Design review of an antibody Fv against bacterial acylphosphatase

Target, a bacterial acylphosphatase: MALGTRNYNVSGQVQGVGYRWFVMRRAHALGIVGWVRNRRDGTVEVWAEGEETVLDELEKELREGPPGASVRELHGGSVNSSGTHTDFIVRY

Starting Fv: VH: QITLKESGPTLVKPTQTLTLTCTVSGFSVTDFPVHWIRQPPGKALEWLGVIEPGDDKYYNAAFMSRLTITKDNSKNQVVLTMNNMDPVDTATYYCARLLDYYPSLLYWGQGTLVTVSS VL: DIQMTQSPSSLSASVGDRVTITCKASQDIVNVVAWYQQKPGKAPKLLIYDASTRATGVPDRFSGSGYGTDFTFTISSLQPEDIATYFCQQSFPDVYTFGQGTKLEIK

Predicted structure:
């Protein structure tokens, strides 16, 4: 079991389509902590902390997105943890 | 104790612009979105829009051509502006806040009835 | 735009009856559904969120279920104080839509 932290930027038709809430619900189901937010450049940023195999599962779900979203690219990956999170929230 | 309170005129003439202010307490508009909802007498709730802490705004498409939501962080207030009012816009107007960070409206103001009439 | 079709539009039942109200979404909204109670002259009160989770302080007789497009709200044993209009709401985030409401009366 290996714990990790990931930071992703998701591009495409990903704002205004329920993407942030989709991410939050999937993170809760997977036991992942962190946050998701809309960026001014039209992307969605995800910060996720958890076990590496569930983070891999989250990454797969981020590429698919919810109905109505169209994911073009997912950038990012493993980063050093900068804090302790206890829940997964939508950040503004 | 989280509270929201709507204030503004209760009577507006057709074609005029409605301006309503939502004053919030117990949280900051820099931390949580504030929503506007209305309800015509005896009819269903209609979501109007939301302003998020970073000034992103989302509007109901049916109203977006004449609806503006702004905020004043220092006063902890959110302002609804609706142009070109018509008698069909007669409704009780509410401001509301989410259950923490879930997309469900837990905290509501008491509402203010706005009548649009000559 | 996601539409929420709520039924029935009105309902009359006796104290102690089991009451069921349904909402159908025009597209898959996972479990992003809330249910509200509204009494005359009052703001709506959140009862259920995420389709099945009771808000704090809401009595156990209120429940919800569903996933995808079909959602159900149930009052297991109707009480006199439950006279109200009930609304479902989808919030597949960034745009919110309410059902047209169900007016519940006691016979």
């Amino acid at each position: 079991m290996a714990l990790g932290t990931r930071n992703y930027n998701v591009s495409g038709q990903v704002q205004g389509v329920g993407y942030r809430w989709f991410v939050m619900r999937r993170a809760h189901a997977l036991g992942i902590v962190g946050w998701v937010r809309n960026r001014r450049d039209g992307t969605v940023e995800v910060w996720a902390e958890g076990e590496e195999t569930v983070l891999d599962e989250l990454e797969k779900e981020l590429r698919e997105g919810p109905p109505g979203a169209s994911v073009r690219e997912l950038h990012g990956g493993s980063v050093n943890s900068s804090g302790t999170h206890t829940d997964f929230i939508v950040r503004y | 104790q989280i509270t929201l309170k709507e204030s503004g005129p209760t009577l507006v003439k057709p074609t005029q612009t409605l301006t309503l202010t939502c004053t919030v307490s117990g949280f900051s508009v820099t931390d949580f979105p504030v929503h506007w909802i209305r309800q015509p007498p005896g009819k269903a709730l209609e979501w109007l829009g939301v302003i998020e802490p970073g000034d992103d705004k989302y509007y109901n498409a049916a109203f977006m051509s004449r609806l503006t939501i702004t905020k004043d962080n220092s006063k902890n207030q959110v302002v609804l502006t609706m142009n070109n009012m018509d008698p069909v816009d007669t409704a009780t107007y509410y401001c509301a806040r989410l259950l923490d960070y879930y997309p469900s409206l837990l905290y509501w103001g008491q509402g203010t009835l706005v009548t649009v009439s000559s | 735009d996601i539409q929420m079709t709520q039924s029935p539009s009105s309902l009359s039942a006796s104290v102690g009856d089991r009451v069921t109200i349904t909402c159908k979404a025009s597209q898959d909204i996972v479990n992003v559904v809330a249910w509200y109670q509204q009494k005359p002259g009052k703001a709506p009160k959140l009862l259920i969120y995420d389709a099945s989770t009771r808000a704090t302080g809401v009595p156990d007789r209120f429940s919800g279920s569903g996933y995808g497009t079909d959602f159900t709200f149930t009052i297991s044993s109707l009480q006199p104080e439950d006279i109200a209009t009930y609304f479902c709401q989808q919030s597949f985030p960034d745009v919110y839509t309410f059902g047209q409401g169900t007016k519940l009366e006691i016979k």

Binder residues are marked HC (heavy chain) or LC (light chain) and numbered sequentially along each chain. All structures and outcomes here come from computational prediction, and none has been measured in an assay.

The site spans a target helix bearing Arg20, Trp21 and Arg25, along with nearby loops. At the start, HC Glu52 and LC Asp94 form salt bridges with target Arg20, HC Pro33 and HC Pro53 rest against target Tyr92, and HC Pro103 meets target Trp21. The light chain also covers target Arg25, Pro66 and Pro67. Each round is compared with the parent, the best design up to that point.

Round 1 tests HC L98R in CDR-H3, where the leucine only grazes target Trp21 and Tyr92. The predicted verdict is a much improved binder, which becomes the parent. The arginine lies against Trp21 and hydrogen-bonds to Tyr92, probably because it combines reach with a polar tip. Nearby, HC Tyr101 gains contacts with target Met24 and Asp87, while HC Tyr102 leaves target Met24 and His28.

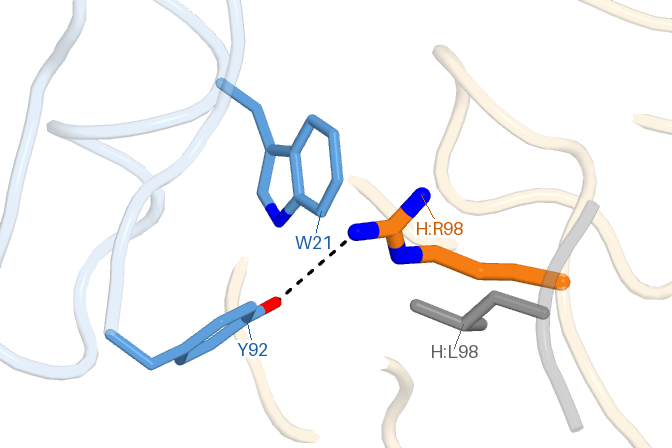
HC L98R beside target Trp21 and Tyr92, with the old side chain gray, the new one orange and target residues blue. Each close-up shows one of several predicted models, with close polar atoms joined by dashes; some don't hold up in repeat predictions, and the text doesn't count them.

Round 2, LC D94L, replaces the CDR-L3 aspartate that touches target Gly16 and pairs with target Arg20. With this mutation, the Fv is expected to bind far less tightly. No reliable pose emerges, plausibly because leucine cannot offset the arginine's charge.

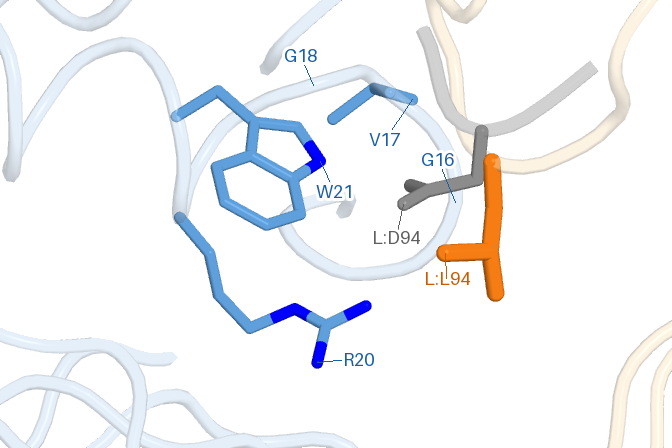
LC D94L with target Gly16, Val17, Gly18, Arg20 and Trp21.

Round 3, HC R98T, exchanges the arginine on target Trp21 and Tyr92 for a short polar residue. The variant shows reduced predicted binding. Threonine keeps no stable hold on the target and seems too short to reach it, although LC Asp94 adds hydrogen bonds to the backbone of target Val17 and Gly18.

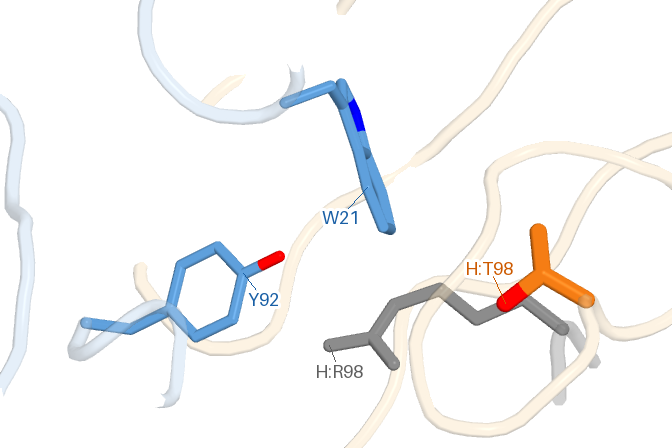
HC R98T with target Trp21 and Tyr92.

Round 4, LC D94R, reverses the charge of the aspartate beside target Gly16 and Arg20. When it is applied, binding is predicted to weaken sharply. The Fv cannot be placed with confidence, and repulsion from Arg20 is a likely contributor. Since neutral leucine also fares badly, the negative charge itself appears to matter.

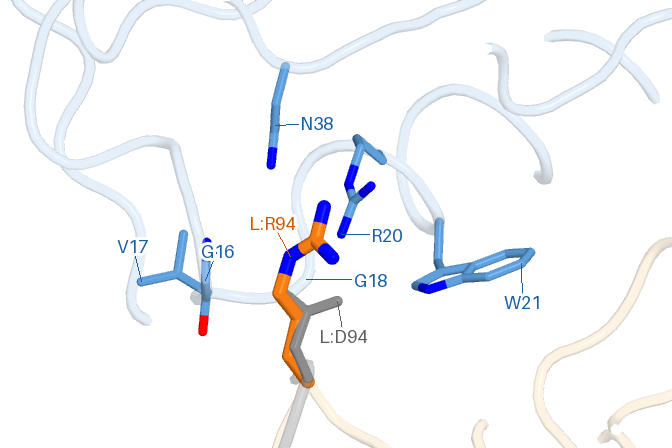
LC D94R laid onto the parent's pose, near target Gly16, Arg20, Trp21 and Asn38.

Round 5, HC P33M, changes the CDR-H1 proline resting on target Tyr92. Predicted affinity falls far below the parent's. The resulting pose is uncertain, but a long, flexible methionine may fit poorly where a compact ring meets the tyrosine.

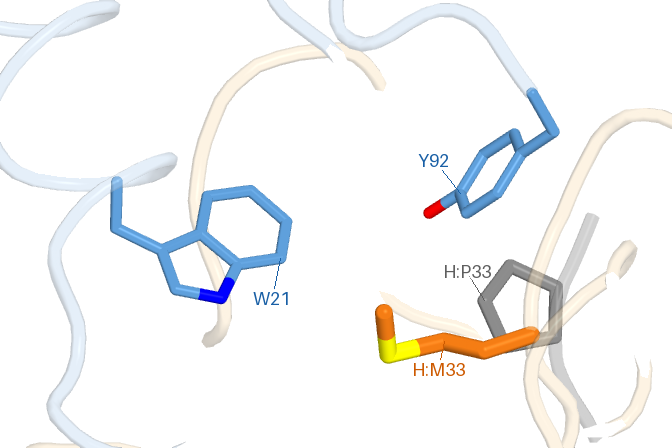
HC P33M with target Trp21 and Tyr92.

Round 6, HC R98V, puts a small branched residue in place of the arginine contacting target Trp21 and Tyr92. Modelled binding deteriorates greatly. Valine makes no lasting target contact, again suggesting too little reach, and a new hydrogen bond from HC Tyr58 to target Asn38 does not compensate.

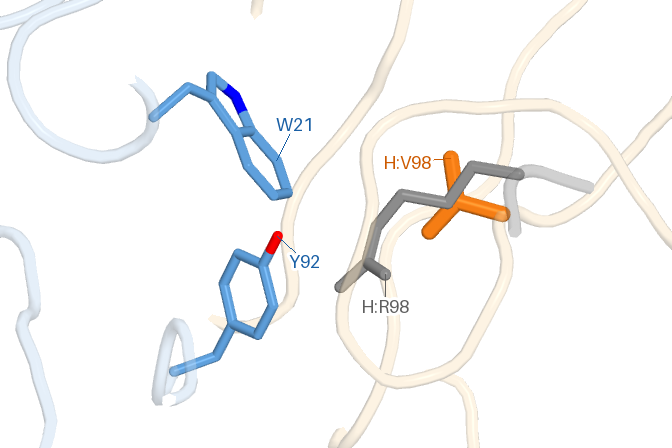
HC R98V with target Trp21 and Tyr92.

Round 7, HC P53L, alters the CDR-H2 proline that also lies against target Tyr92. The computed verdict is a severely impaired binder. There is no dependable pose to inspect. Leucine may crowd the tyrosine, or the loop may need proline's constrained backbone.

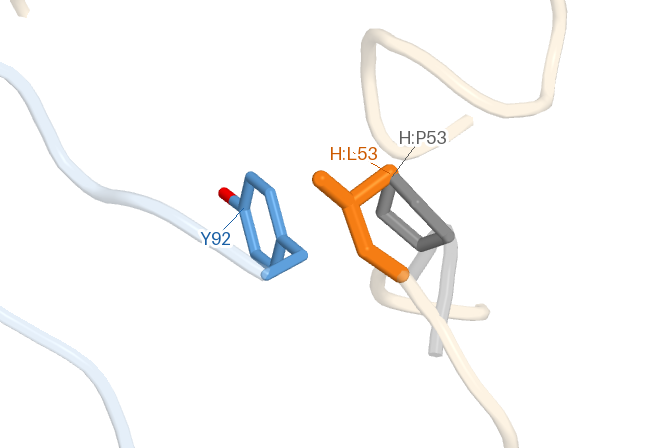
HC P53L laid onto the parent's pose, beside target Tyr92.

Round 8, LC V30E, replaces a CDR-L1 valine touching target Pro67. With glutamate there, the Fv is expected to bind more tightly, and the mutation joins HC L98R in the parent. The new side chain keeps the Pro67 contact and adds a salt bridge to target Arg26. Its methylenes apparently stand in for valine while its charge suits the basic helix.

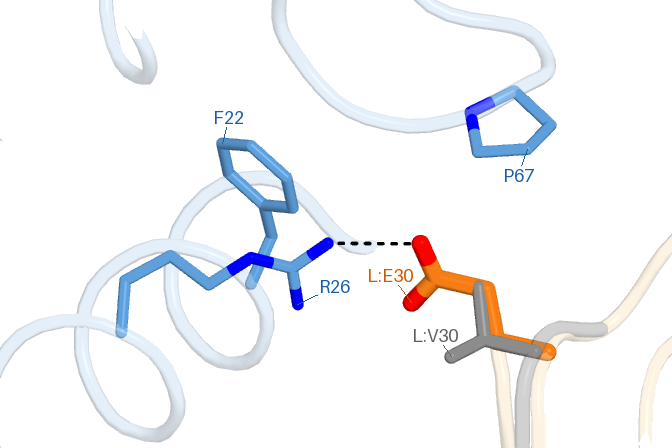
LC V30E with target Phe22, Arg26 and Pro67.

Round 9, HC E52F, swaps out the glutamate that pairs with target Arg20 and touches target Tyr92. The variant shows greatly reduced binding in the prediction, with no well-defined pose. As at LC 94, losing an acidic partner for Arg20 is a likely cause, though the ring's bulk may also count.

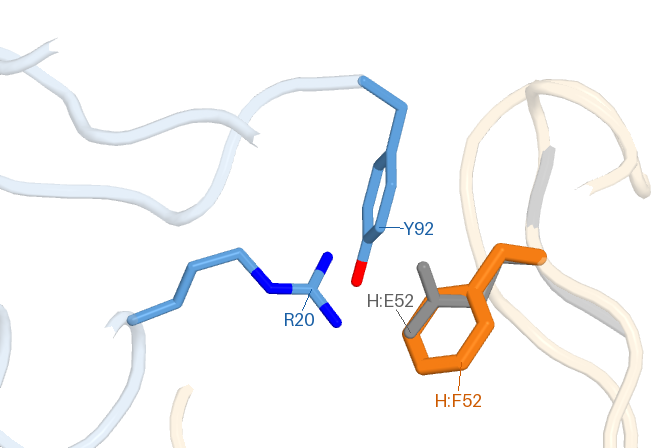
HC E52F laid onto the parent's pose, with target Arg20 and Tyr92.

Round 10, LC V32Y, enlarges the CDR-L1 residue that sits against target Arg25. Once it is applied, modelled binding weakens markedly. The tyrosine touches target Trp21 and Arg25 and hydrogen-bonds to the latter, as does LC Asn31. However, LC Glu30 loses its salt bridge to target Arg26, LC Asp28 leaves target Pro67, and HC Tyr58 leaves target Gly16. The larger ring seems to gain local contacts by displacing others.

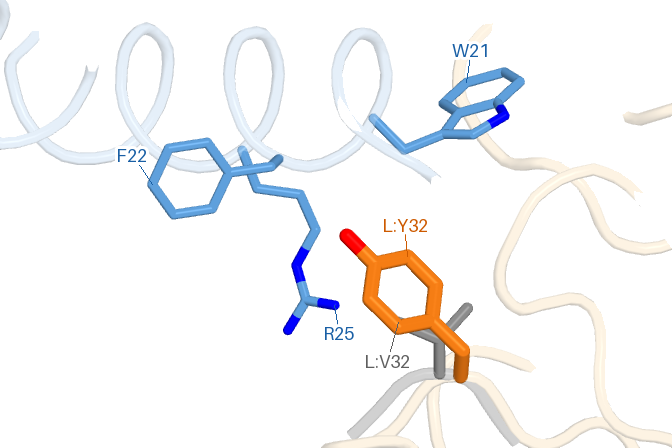
LC V32Y with target Trp21, Phe22 and Arg25.

Round 11, HC G54N, adds a side chain to a CDR-H2 glycine that only brushes target Arg40 and Tyr92. Predicted affinity improves over the parent, and the mutation is carried forward with HC L98R and LC V30E. Asparagine settles against Tyr92, probably extending the surface around that ring while leaving the prolines in place.

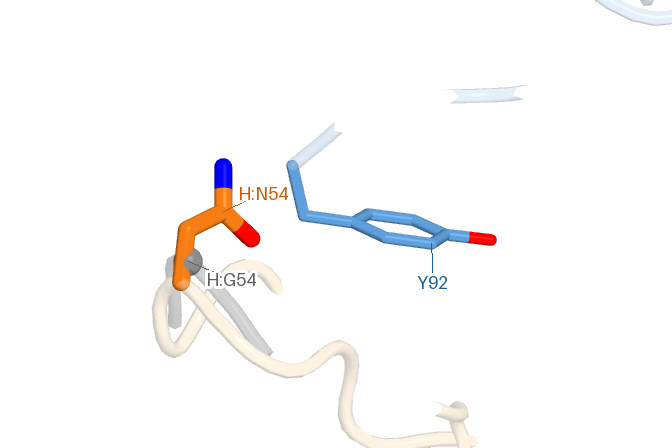
HC G54N with target Tyr92.

Round 12, HC P53V, substitutes valine for the CDR-H2 proline on target Tyr92. Computed binding deteriorates steeply, and the pose is unreliable. Valine is close to proline in size, so bulk alone is unlikely to explain this position's sensitivity.

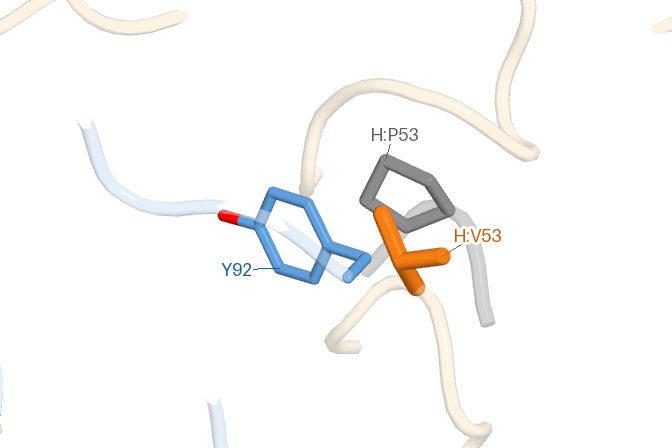
HC P53V with target Tyr92.

Round 13, HC P53M, tries an unbranched chain in place of the same proline against target Tyr92. The predicted verdict is a much poorer binder, again without a trustworthy pose. Leucine, valine and methionine all fare alike, which points to proline's ring or its control of loop shape.

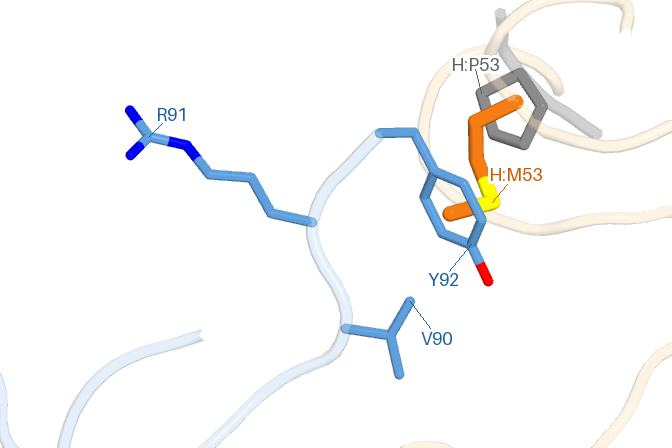
HC P53M laid onto the parent's pose, with target Val90, Arg91 and Tyr92.

Round 14, LC P93N, changes a CDR-L3 proline in contact with target Val17. With it, the Fv is expected to bind about as tightly, and the parent stays as it is. Asparagine still touches Val17. Gains elsewhere, including hydrogen bonds from LC Asp94 to the target backbone, may balance the contacts lost between HC Tyr101 and target Met24 and between LC Glu30 and target Pro67.

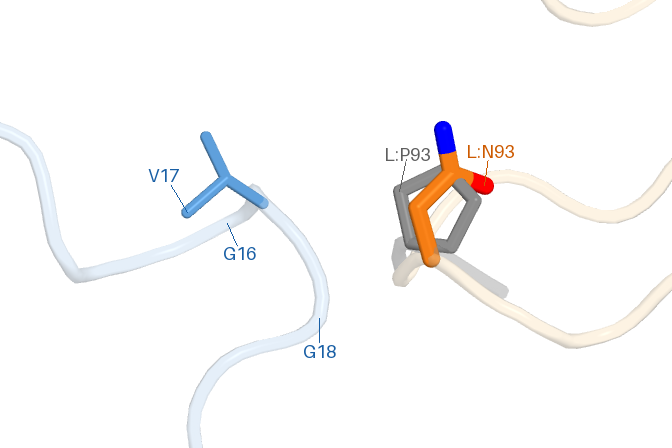
LC P93N with target Gly16, Val17 and Gly18.

Round 15, HC P103Y, replaces the CDR-H3 proline lying on target Trp21. The variant shows much lower predicted binding. Tyrosine still meets Trp21 and LC Asp94 gains a hydrogen bond to that tryptophan, while HC Tyr101 loses target Met24. These shifts hardly explain so large a drop, and altered loop shape is one possibility.

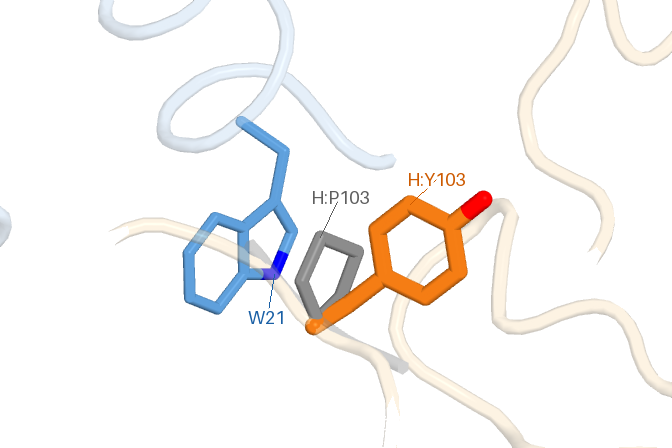
HC P103Y with target Trp21.

Round 16, HC L106V, shortens a CDR-H3 leucine that has no consistent contact with the target. When it is applied, predicted binding stays about the same, and the parent is kept. Valine does not engage the target either, which likely explains the tolerance.

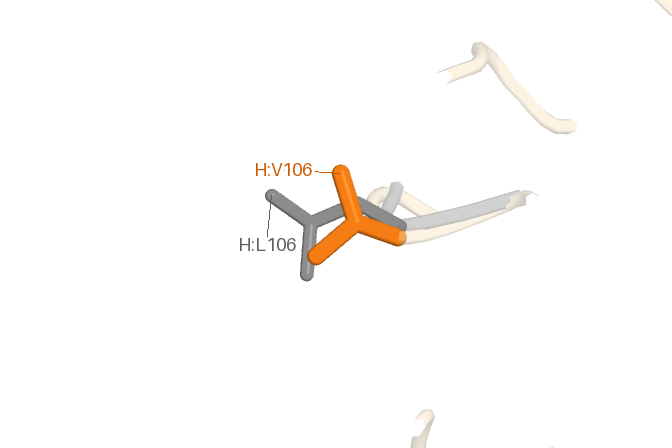
HC L106V, with no target residue near enough to draw.

Round 17, HC R98I, puts isoleucine where arginine leans on target Trp21 and hydrogen-bonds to target Tyr92. Predicted affinity is diminished relative to the parent. Isoleucine keeps the Trp21 contact but cannot make the hydrogen bond, and HC Tyr101 packs less extensively. Arginine's advantage over leucine, threonine, valine and isoleucine thus seems to lie in engaging both rings. The contacts do not explain why valine costs more than threonine.

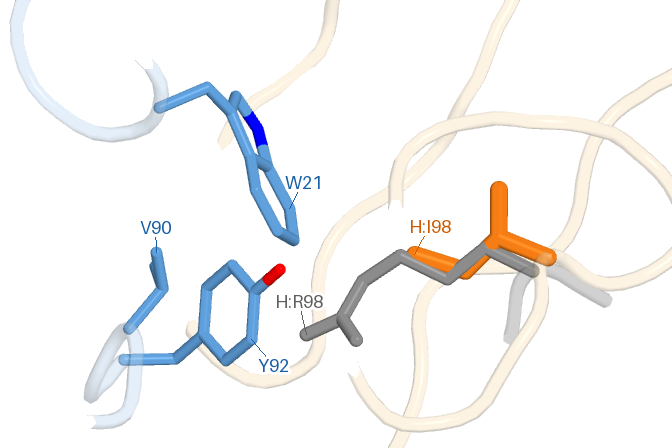
HC R98I with target Trp21, Val90 and Tyr92.

The best design overall carries HC L98R, HC G54N and LC V30E. Its interface is modelled with confidence, and it is predicted to bind far better than the starting Fv.

Final Fv: VH: QITLKESGPTLVKPTQTLTLTCTVSGFSVTDFPVHWIRQPPGKALEWLGVIEPNDDKYYNAAFMSRLTITKDNSKNQVVLTMNNMDPVDTATYYCARRLDYYPSLLYWGQGTLVTVSS VL: DIQMTQSPSSLSASVGDRVTITCKASQDIENVVAWYQQKPGKAPKLLIYDASTRATGVPDRFSGSGYGTDFTFTISSLQPEDIATYFCQQSFPDVYTFGQGTKLEIK

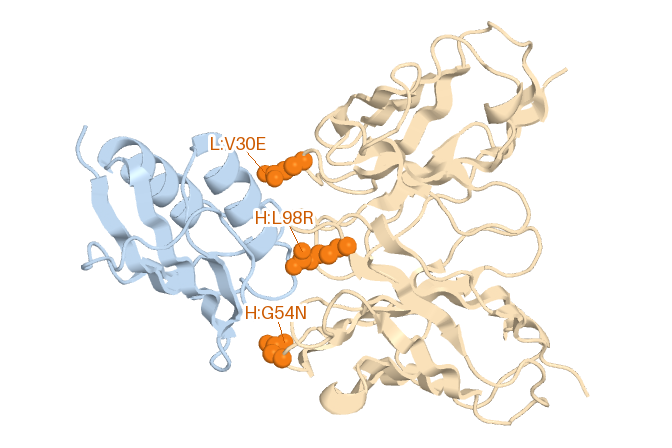
The final complex, with the target pale blue, the binder pale orange and side chains that differ from the start as orange spheres.

The predictions favor a binder that fits closely around target Trp21 and Tyr92. Arginine at HC 98 engages both and gives the largest gain. Prolines are preferred at HC 33 and HC 53 against Tyr92 and at HC 103 against Trp21, and asparagine at HC 54 adds to the Tyr92 contact. HC Tyr101 extends this patch to target Met24, Asp87 and Ile89, though no round varies it.

They also favor acidic side chains facing the target's helical arginines: HC Glu52 and LC Asp94 for Arg20, and LC Glu30, which pairs with both Arg25 and Arg26 in the final model. LC 32 does better as a compact valine than as tyrosine, while LC 93 and HC 106 tolerate the substitutions tried. On these predictions, the changes to avoid are removing or reversing the charges beside target Arg20, shortening HC 98, replacing the heavy-chain prolines on the target's aromatic rings, and adding bulk at LC 32, even when it makes new contacts.